Designing a minibinder against a Bifidobacterium helix-turn-helix protein

The target is a Bifidobacterium protein containing a DNA-binding helix-turn-helix (HTH) domain, and the sequence used here may represent just one domain. Its site is largely helical, a patch of aromatic and aliphatic side chains accompanied by polar and charged ones.

Target sequence: MDSITTVNLLTTARLGVSHLHTAQMGISMQSMDSMKYSATVAKRVDKALSSAKFSVSEASEKSGIPRVTLTRRLRYPASSPFTVRELHQIAEAIGCDVSEFFVRDKKS

Starting minibinder, 66 residues: MKKIVKEIFNGLPDSEMKTMEKIIEEVAKIKDGELREKQIESILNTFFPGLENLEEIKNKIVKALD

Backbone model:
């Protein structure tokens, strides 16, 4: 009885359609910009790891971030974004400046 | 710059506060004011989504970088 009402109402809250799954997952129109930026940050981390010749396992060990967590951040950044703490730990582990993950050159 | 970041992000663990200092220093180097403000907004929305005063914090950072 209660589950039908909750699911249906949550799936359409932002878009005016009957399917509002984004509200159930805590995603909003403002979150769409955050999801895009989270993906950009994850791409920068992935590039930095590759450039430094770090595997995900090595990055996990040196940063102290559990491997499963780090993998989720890299593969699914929109739903599992990196935190500031994690980005700091990765930068320390591979020896790069943490700001590289946050701020792009304005030509990129 | 460091003083403003410490005032705004007071209460963060030391490592996270130092990270924010580095980030804002690099944001300050962005010459395009619209891009710079968008970068600040993206960082705040992405990494501090629970802030009720996010717009106020963004405006304080933008003013400090002007």
């Amino acid at each position: 009885m209660d589950s039908i009402t909750t699911v249906n109402l949550l799936t359409t809250a932002r878009l005016g359609v009957s399917h509002l799954h984004t509200a159930q997952m805590g995603i909003s129109m403002q979150s769409m910009d955050s999801m895009k930026y989270s993906a950009t940050v994850a791409k920068r981390v992935d590039k930095a790891l590759s450039s430094a010749k770090f595997s995900v396992s090595e990055a996990s060990e040196k940063s102290g971030i559990p491997r499963v967590t780090l993998t989720r951040r890299l593969r699914y950044p929109a739903s599992s974004p990196f935190t500031v703490r994690e980005l700091h730990q990765i930068a320390e582990a591979i020896g790069c400046d943490v700001s590289e993950f946050f701020v792009r050159d304005k030509k990129s | 710059m460091k003083k403003i970041v410490k005032e705004i992000f007071n209460g963060l663990p030391d490592s996270e506060m130092k990270t924010m200092e580095k980030i804002i220093e690099e944001v300050a180097k962005i010459k395009d004011g619209e891009l710079r403000e968008k970068q600040i907004e993206s960082i705040l929305n992405t990494f501090f989504p629970g802030l009720e005063n996010l717009e106020e914090i963004k405006n304080k950072i933008v003013k400090a970088l002007d």

Two binder helices cover the site. Along helix 2, S15, E16, T19 and M20 meet the target around V84, R85 and H88, while K22, I23 and E26 meet the stretch from V98 to V103. From helix 3, S42, I43, T46 and F47 gather around target Y37.

Each step alters the best design so far, called the template, and is compared with it. All structures are computer models, and the effects on binding are predictions drawn from them, not measurements.

The first step is T46V, and predicted affinity decreases sharply. Binder T46, in helix 3, rests against target Y37 and S38, whereas the valine variant cannot be placed reliably on the target. Valine has nearly the shape of threonine but carries a methyl in place of the hydroxyl, which suggests that the polar group matters here.

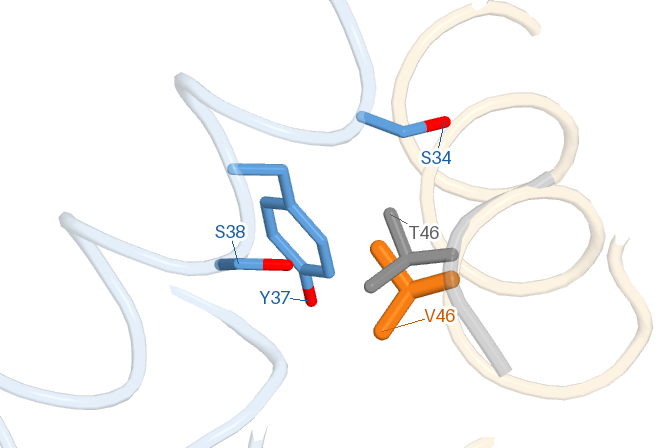
T46V laid onto the earlier pose, with the old side chain gray, the new one orange, and target S34, Y37 and S38 blue. Throughout, dashed lines are the polar contacts of just the one model drawn; the text goes by what most predictions agree on, which may be fewer bonds.

With E26K, predicted affinity increases. Both side chains reach from helix 2 to target S99 and V103, but lysine adds a salt bridge with target D105. Elsewhere, binder I23 gains contact with S99, and binder Q39 with V103. Replacing a negative charge with a positive one near an aspartate plausibly explains the gain. This variant becomes the template.

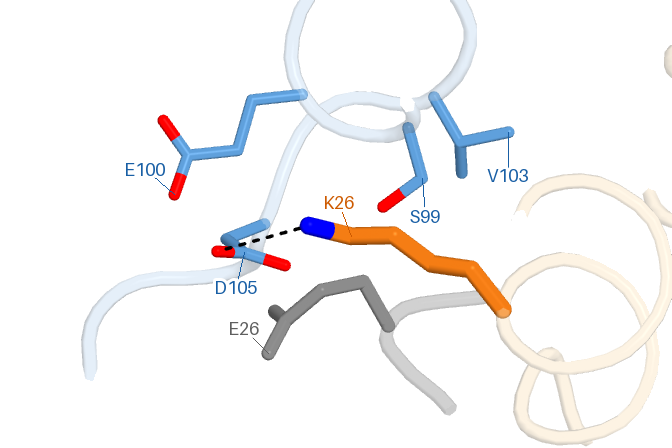
E26K with target S99, E100, V103 and D105.

L35E decreases predicted affinity. Neither residue at this helix 3 position keeps in touch with the target, yet binder I23 loses target S99, and binder Q39 loses both a hydrogen bond to target Y37 and its contact with V103. The effect appears to be indirect, and leucine stays.

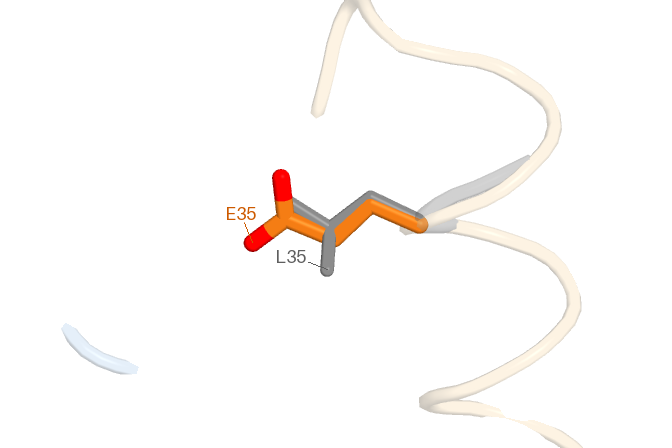
L35E, with the old binder laid onto the new pose and no target residue close enough to draw.

Predicted affinity decreases with Q39S. In the template, this helix 3 glutamine hydrogen-bonds to target Y37 and the backbone of F102, and lies against V103. Serine keeps none of these contacts, the binder shifts, and its I23 leaves target S99. Although also polar, serine is probably too short to span the gap.

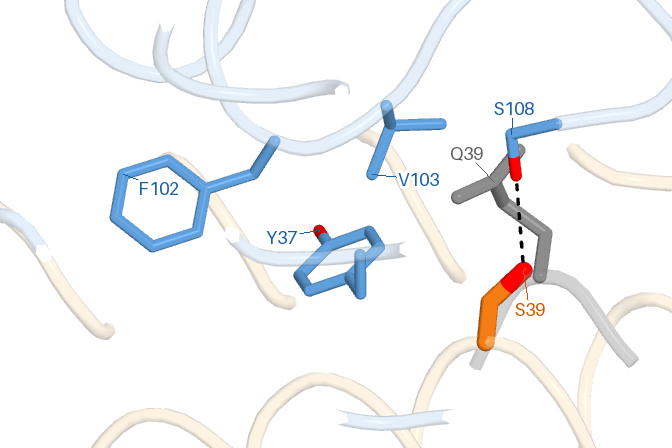
Q39S with target Y37, F102, V103 and S108.

N45Q leaves predicted affinity about the same. Binder N45, in helix 3, only grazes target S34, and the longer glutamine brushes S31 as well. Neither amide finds a firm partner, and the change is not kept.

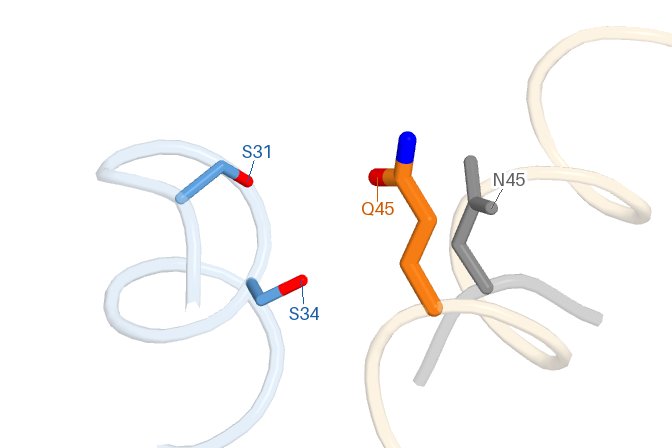
N45Q beside target S31 and S34.

After E52D, predicted affinity is essentially unchanged. This binder loop position has no lasting contact with the target in either form, and shortening the side chain preserves its charge. The template retains glutamate.

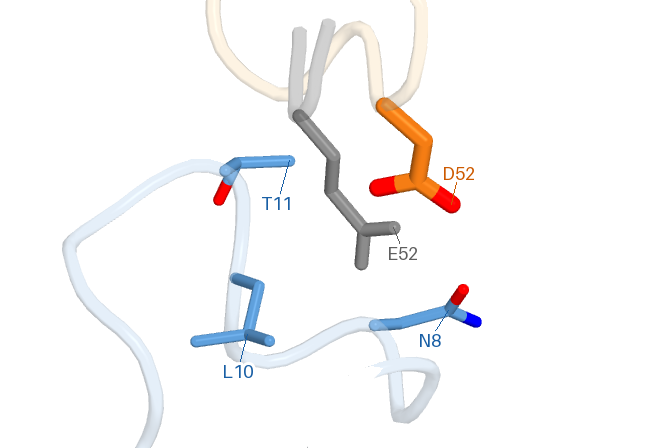
E52D with target N8, L10 and T11.

The change I43N brings a large decrease in predicted affinity. Isoleucine in helix 3 sits against the rings of target Y37 and F102, and with asparagine no dependable binding arrangement emerges. An amide is costly to remove from water unless it finds hydrogen-bond partners, so it is probably a poor match for these aromatic surfaces.

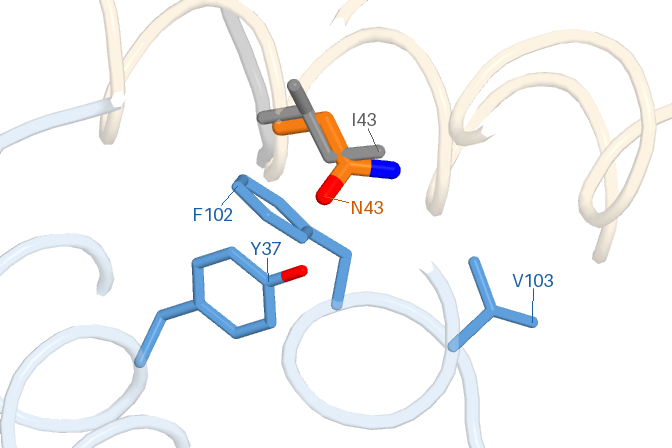
I43N laid onto the earlier pose, with target Y37, F102 and V103.

For K26H, predicted affinity decreases steeply. The binder's lysine touches target S99 and V103 and pairs with D105, while the histidine variant has no clear docking position. Histidine is shorter, stiffer and mostly uncharged at neutral pH. Loss of the salt bridge is unlikely to be the whole reason, since the starting glutamate docks without it, so a flexible chain may matter too.

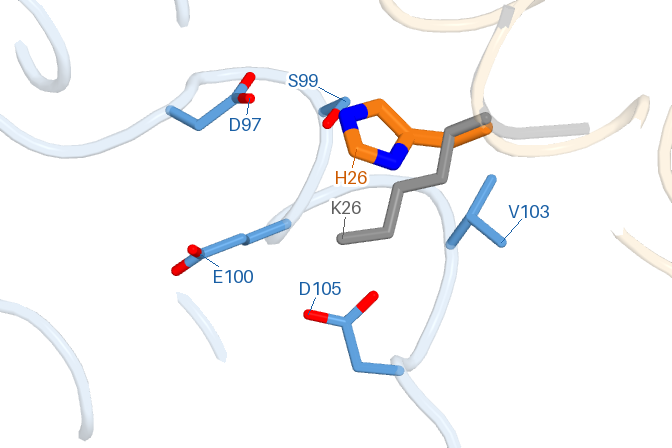
K26H laid onto the earlier pose, with target S99, E100, V103 and D105.

I23Y greatly decreases predicted affinity. Binder I23, in helix 2, fits against target S99 and F102, and with tyrosine the model of the complex becomes uncertain. A likely reading is that this space cannot accommodate a large ring tipped with a hydroxyl.

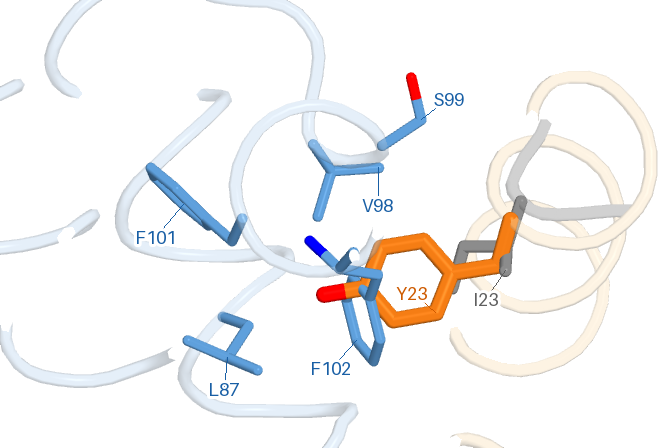
I23Y laid onto the earlier pose, with target L87, V98, S99, F101 and F102.

When the step is Q39W, predicted affinity decreases markedly. The binder's glutamine offers hydrogen bonds to target Y37 and the F102 backbone, but the tryptophan variant settles into no trustworthy orientation. A bulky indole presumably cannot reproduce the geometry of the amide. Together with the serine result, this points to a need for both reach and polarity.

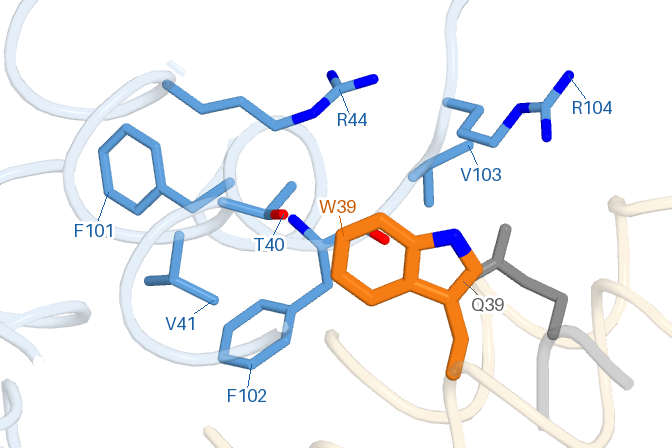
Q39W with target residues including V41, R44, F102 and V103.

A large decrease in predicted affinity follows E16K. Glutamate in helix 2 lies against target V84 and R85, and the lysine variant cannot be positioned with any assurance. Reversing the charge probably sets up repulsion with the arginine. The same substitution helps at binder position 26, where the neighbor is acidic.

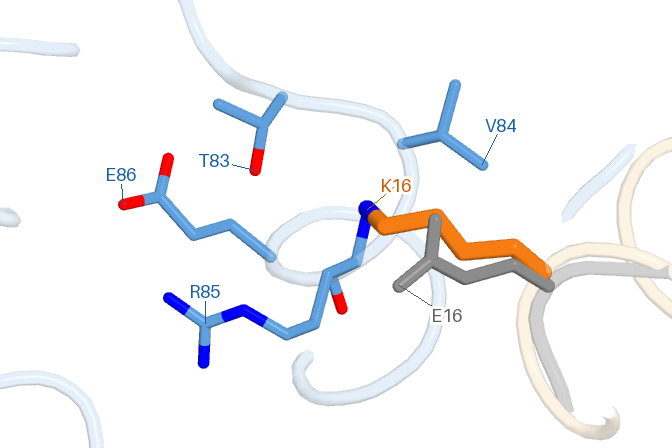
E16K laid onto the earlier pose, with target T83, V84, R85 and E86.

I23V increases predicted affinity. Valine is one carbon smaller and keeps the contacts with target S99 and F102. The binder shifts, and its T19 gains contact with F102 while giving up a hydrogen bond to target H88. The smaller side chain may let helix 2 settle more snugly, in keeping with the poor showing of tyrosine. The template now carries E26K+I23V.

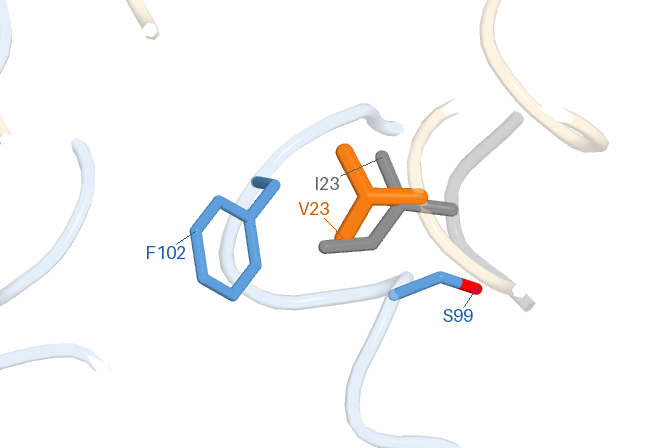
I23V with target S99 and F102.

Predicted affinity holds roughly steady with E55D. The position lies in binder helix 4, and neither acid makes a persistent contact with the target. The modelled binder moves, but to no evident benefit, and the change is set aside.

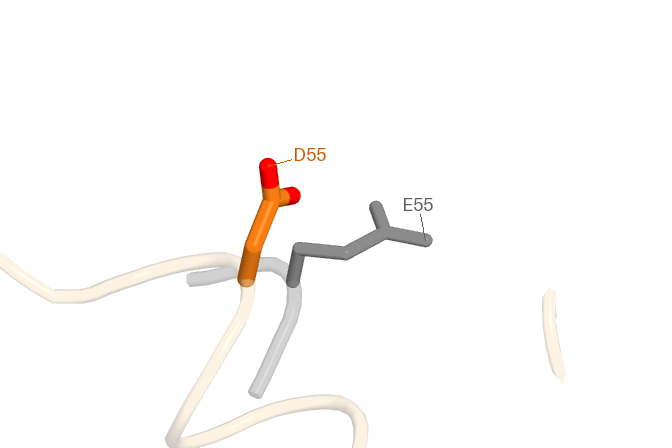
E55D, with no target residue near enough to be drawn.

With I43W, predicted affinity decreases heavily. Tryptophan still touches target Y37 and F102, but the binder is displaced. Its V27 gains contact with target V103, while its Q39 loses V103 and the hydrogen bond to Y37. The large ring seems to disturb the surrounding fit. Given the asparagine result, position 43 appears to need moderate size as well as nonpolar character.

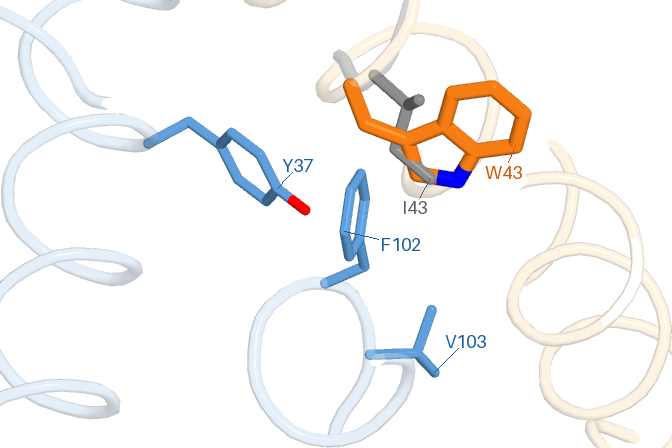
I43W with target Y37, F102 and V103.

S42L yields an increase in predicted affinity. Serine in helix 3 contacts only target Y37, whereas leucine reaches D33 as well, and the binder adjusts its position. Leucine probably covers more of the tyrosine ring and the carbon portion of the aspartate. The change is kept, making the template E26K+I23V+S42L.

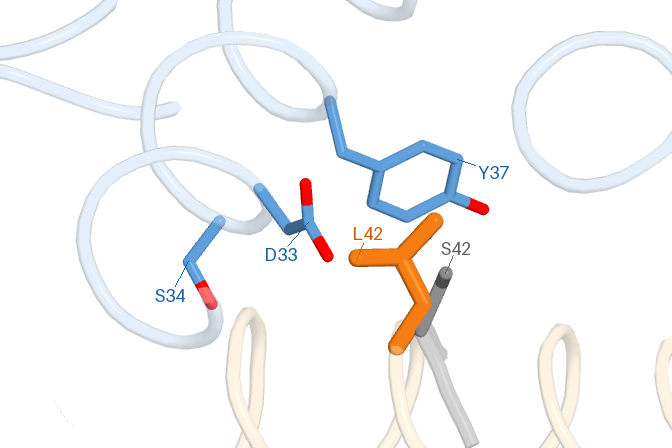
S42L with target D33, S34 and Y37.

Tried on this template, L35E makes little difference to predicted affinity and is not adopted. Binder position 35 again has no stable target contact, but this time no neighboring contacts are lost. The cost of a change can evidently depend on the design that receives it.

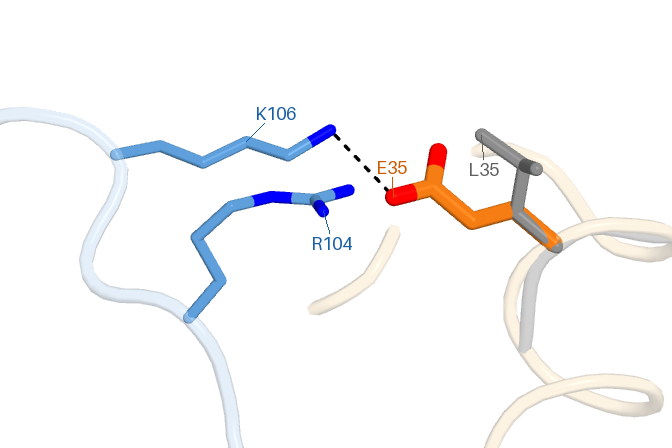
L35E with target R104 and K106, the old binder laid onto the new pose.

Predicted affinity decreases after E16D. The binder's glutamate touches target V84 and R85, but aspartate, shorter by one methylene, touches only V84. Since the charge is preserved, the loss most likely reflects a failure to reach the arginine.

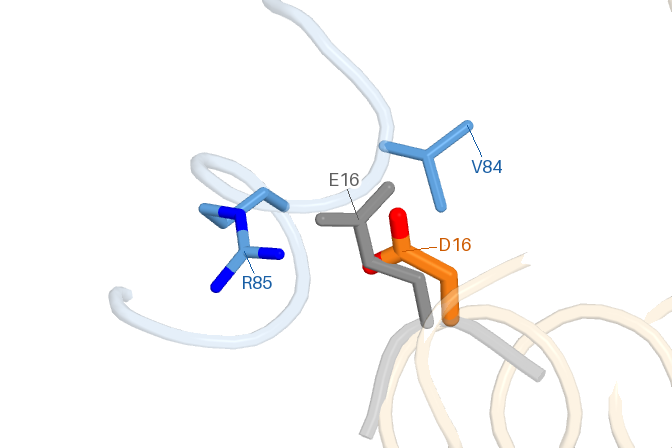
E16D beside target V84 and R85.

V27L produces no appreciable change in predicted affinity. Valine in helix 2 scarcely reaches target V103, and leucine makes full contact with it. However, binder Q39 loses its own contact with V103 and its hydrogen bond to target Y37. The gain and losses may cancel, and valine remains.

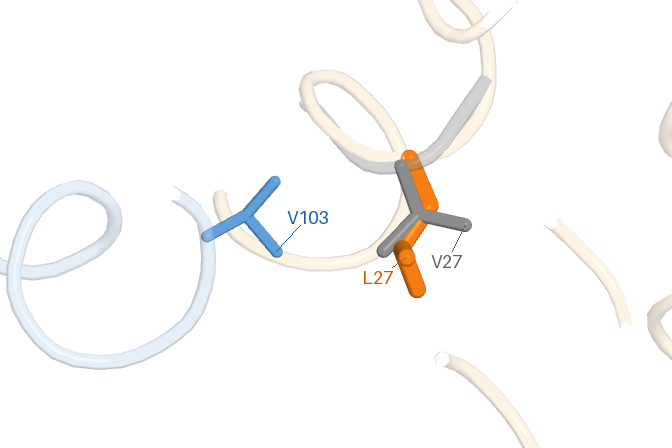
V27L with target V103, the old binder laid onto the new pose.

The best design overall is E26K+I23V+S42L. Its predicted affinity is far higher than that of the starting minibinder, and its interface is modelled with confidence.

Final sequence: MKKIVKEIFNGLPDSEMKTMEKVIEKVAKIKDGELREKQIELILNTFFPGLENLEEIKNKIVKALD

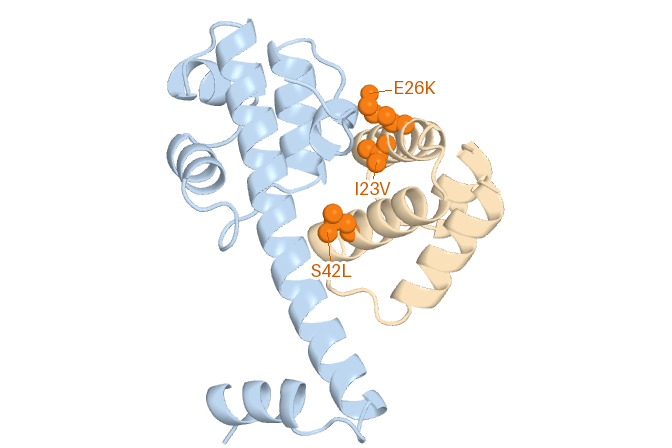
The whole final complex, with the target pale blue, the binder pale orange, and side chains that differ from the start as orange spheres.

The predictions favor closely fitted aliphatic side chains around target Y37 and F102: valine at binder position 23, leucine at 42 and isoleucine at 43. Binder F47 spans target Y37, V41, T83, V84, L87 and F102, while binder T19 and M20 also cover V84. These three look central, although no step tests them.

Around this core, the models prefer polar side chains of suitable length. Binder position 16 does best with glutamate beside target R85, position 39 with glutamine bonded to Y37, and position 46 with threonine, which hydrogen-bonds to S34 in the final model. Lysine is favored at 26, although it ends up against target S99, E100 and V103 without the D105 salt bridge, so the acidic neighborhood may count for more than any one pairing. Binder K38, also untested, forms a salt bridge with target D33.

The predictions argue against large rings at binder positions 23, 39 and 43, asparagine at 43, histidine at 26, a positive charge at 16, shorter side chains at 16 or 39, and removal of the hydroxyl at 46. Conservative changes at the rim or away from the interface are expected to offer little.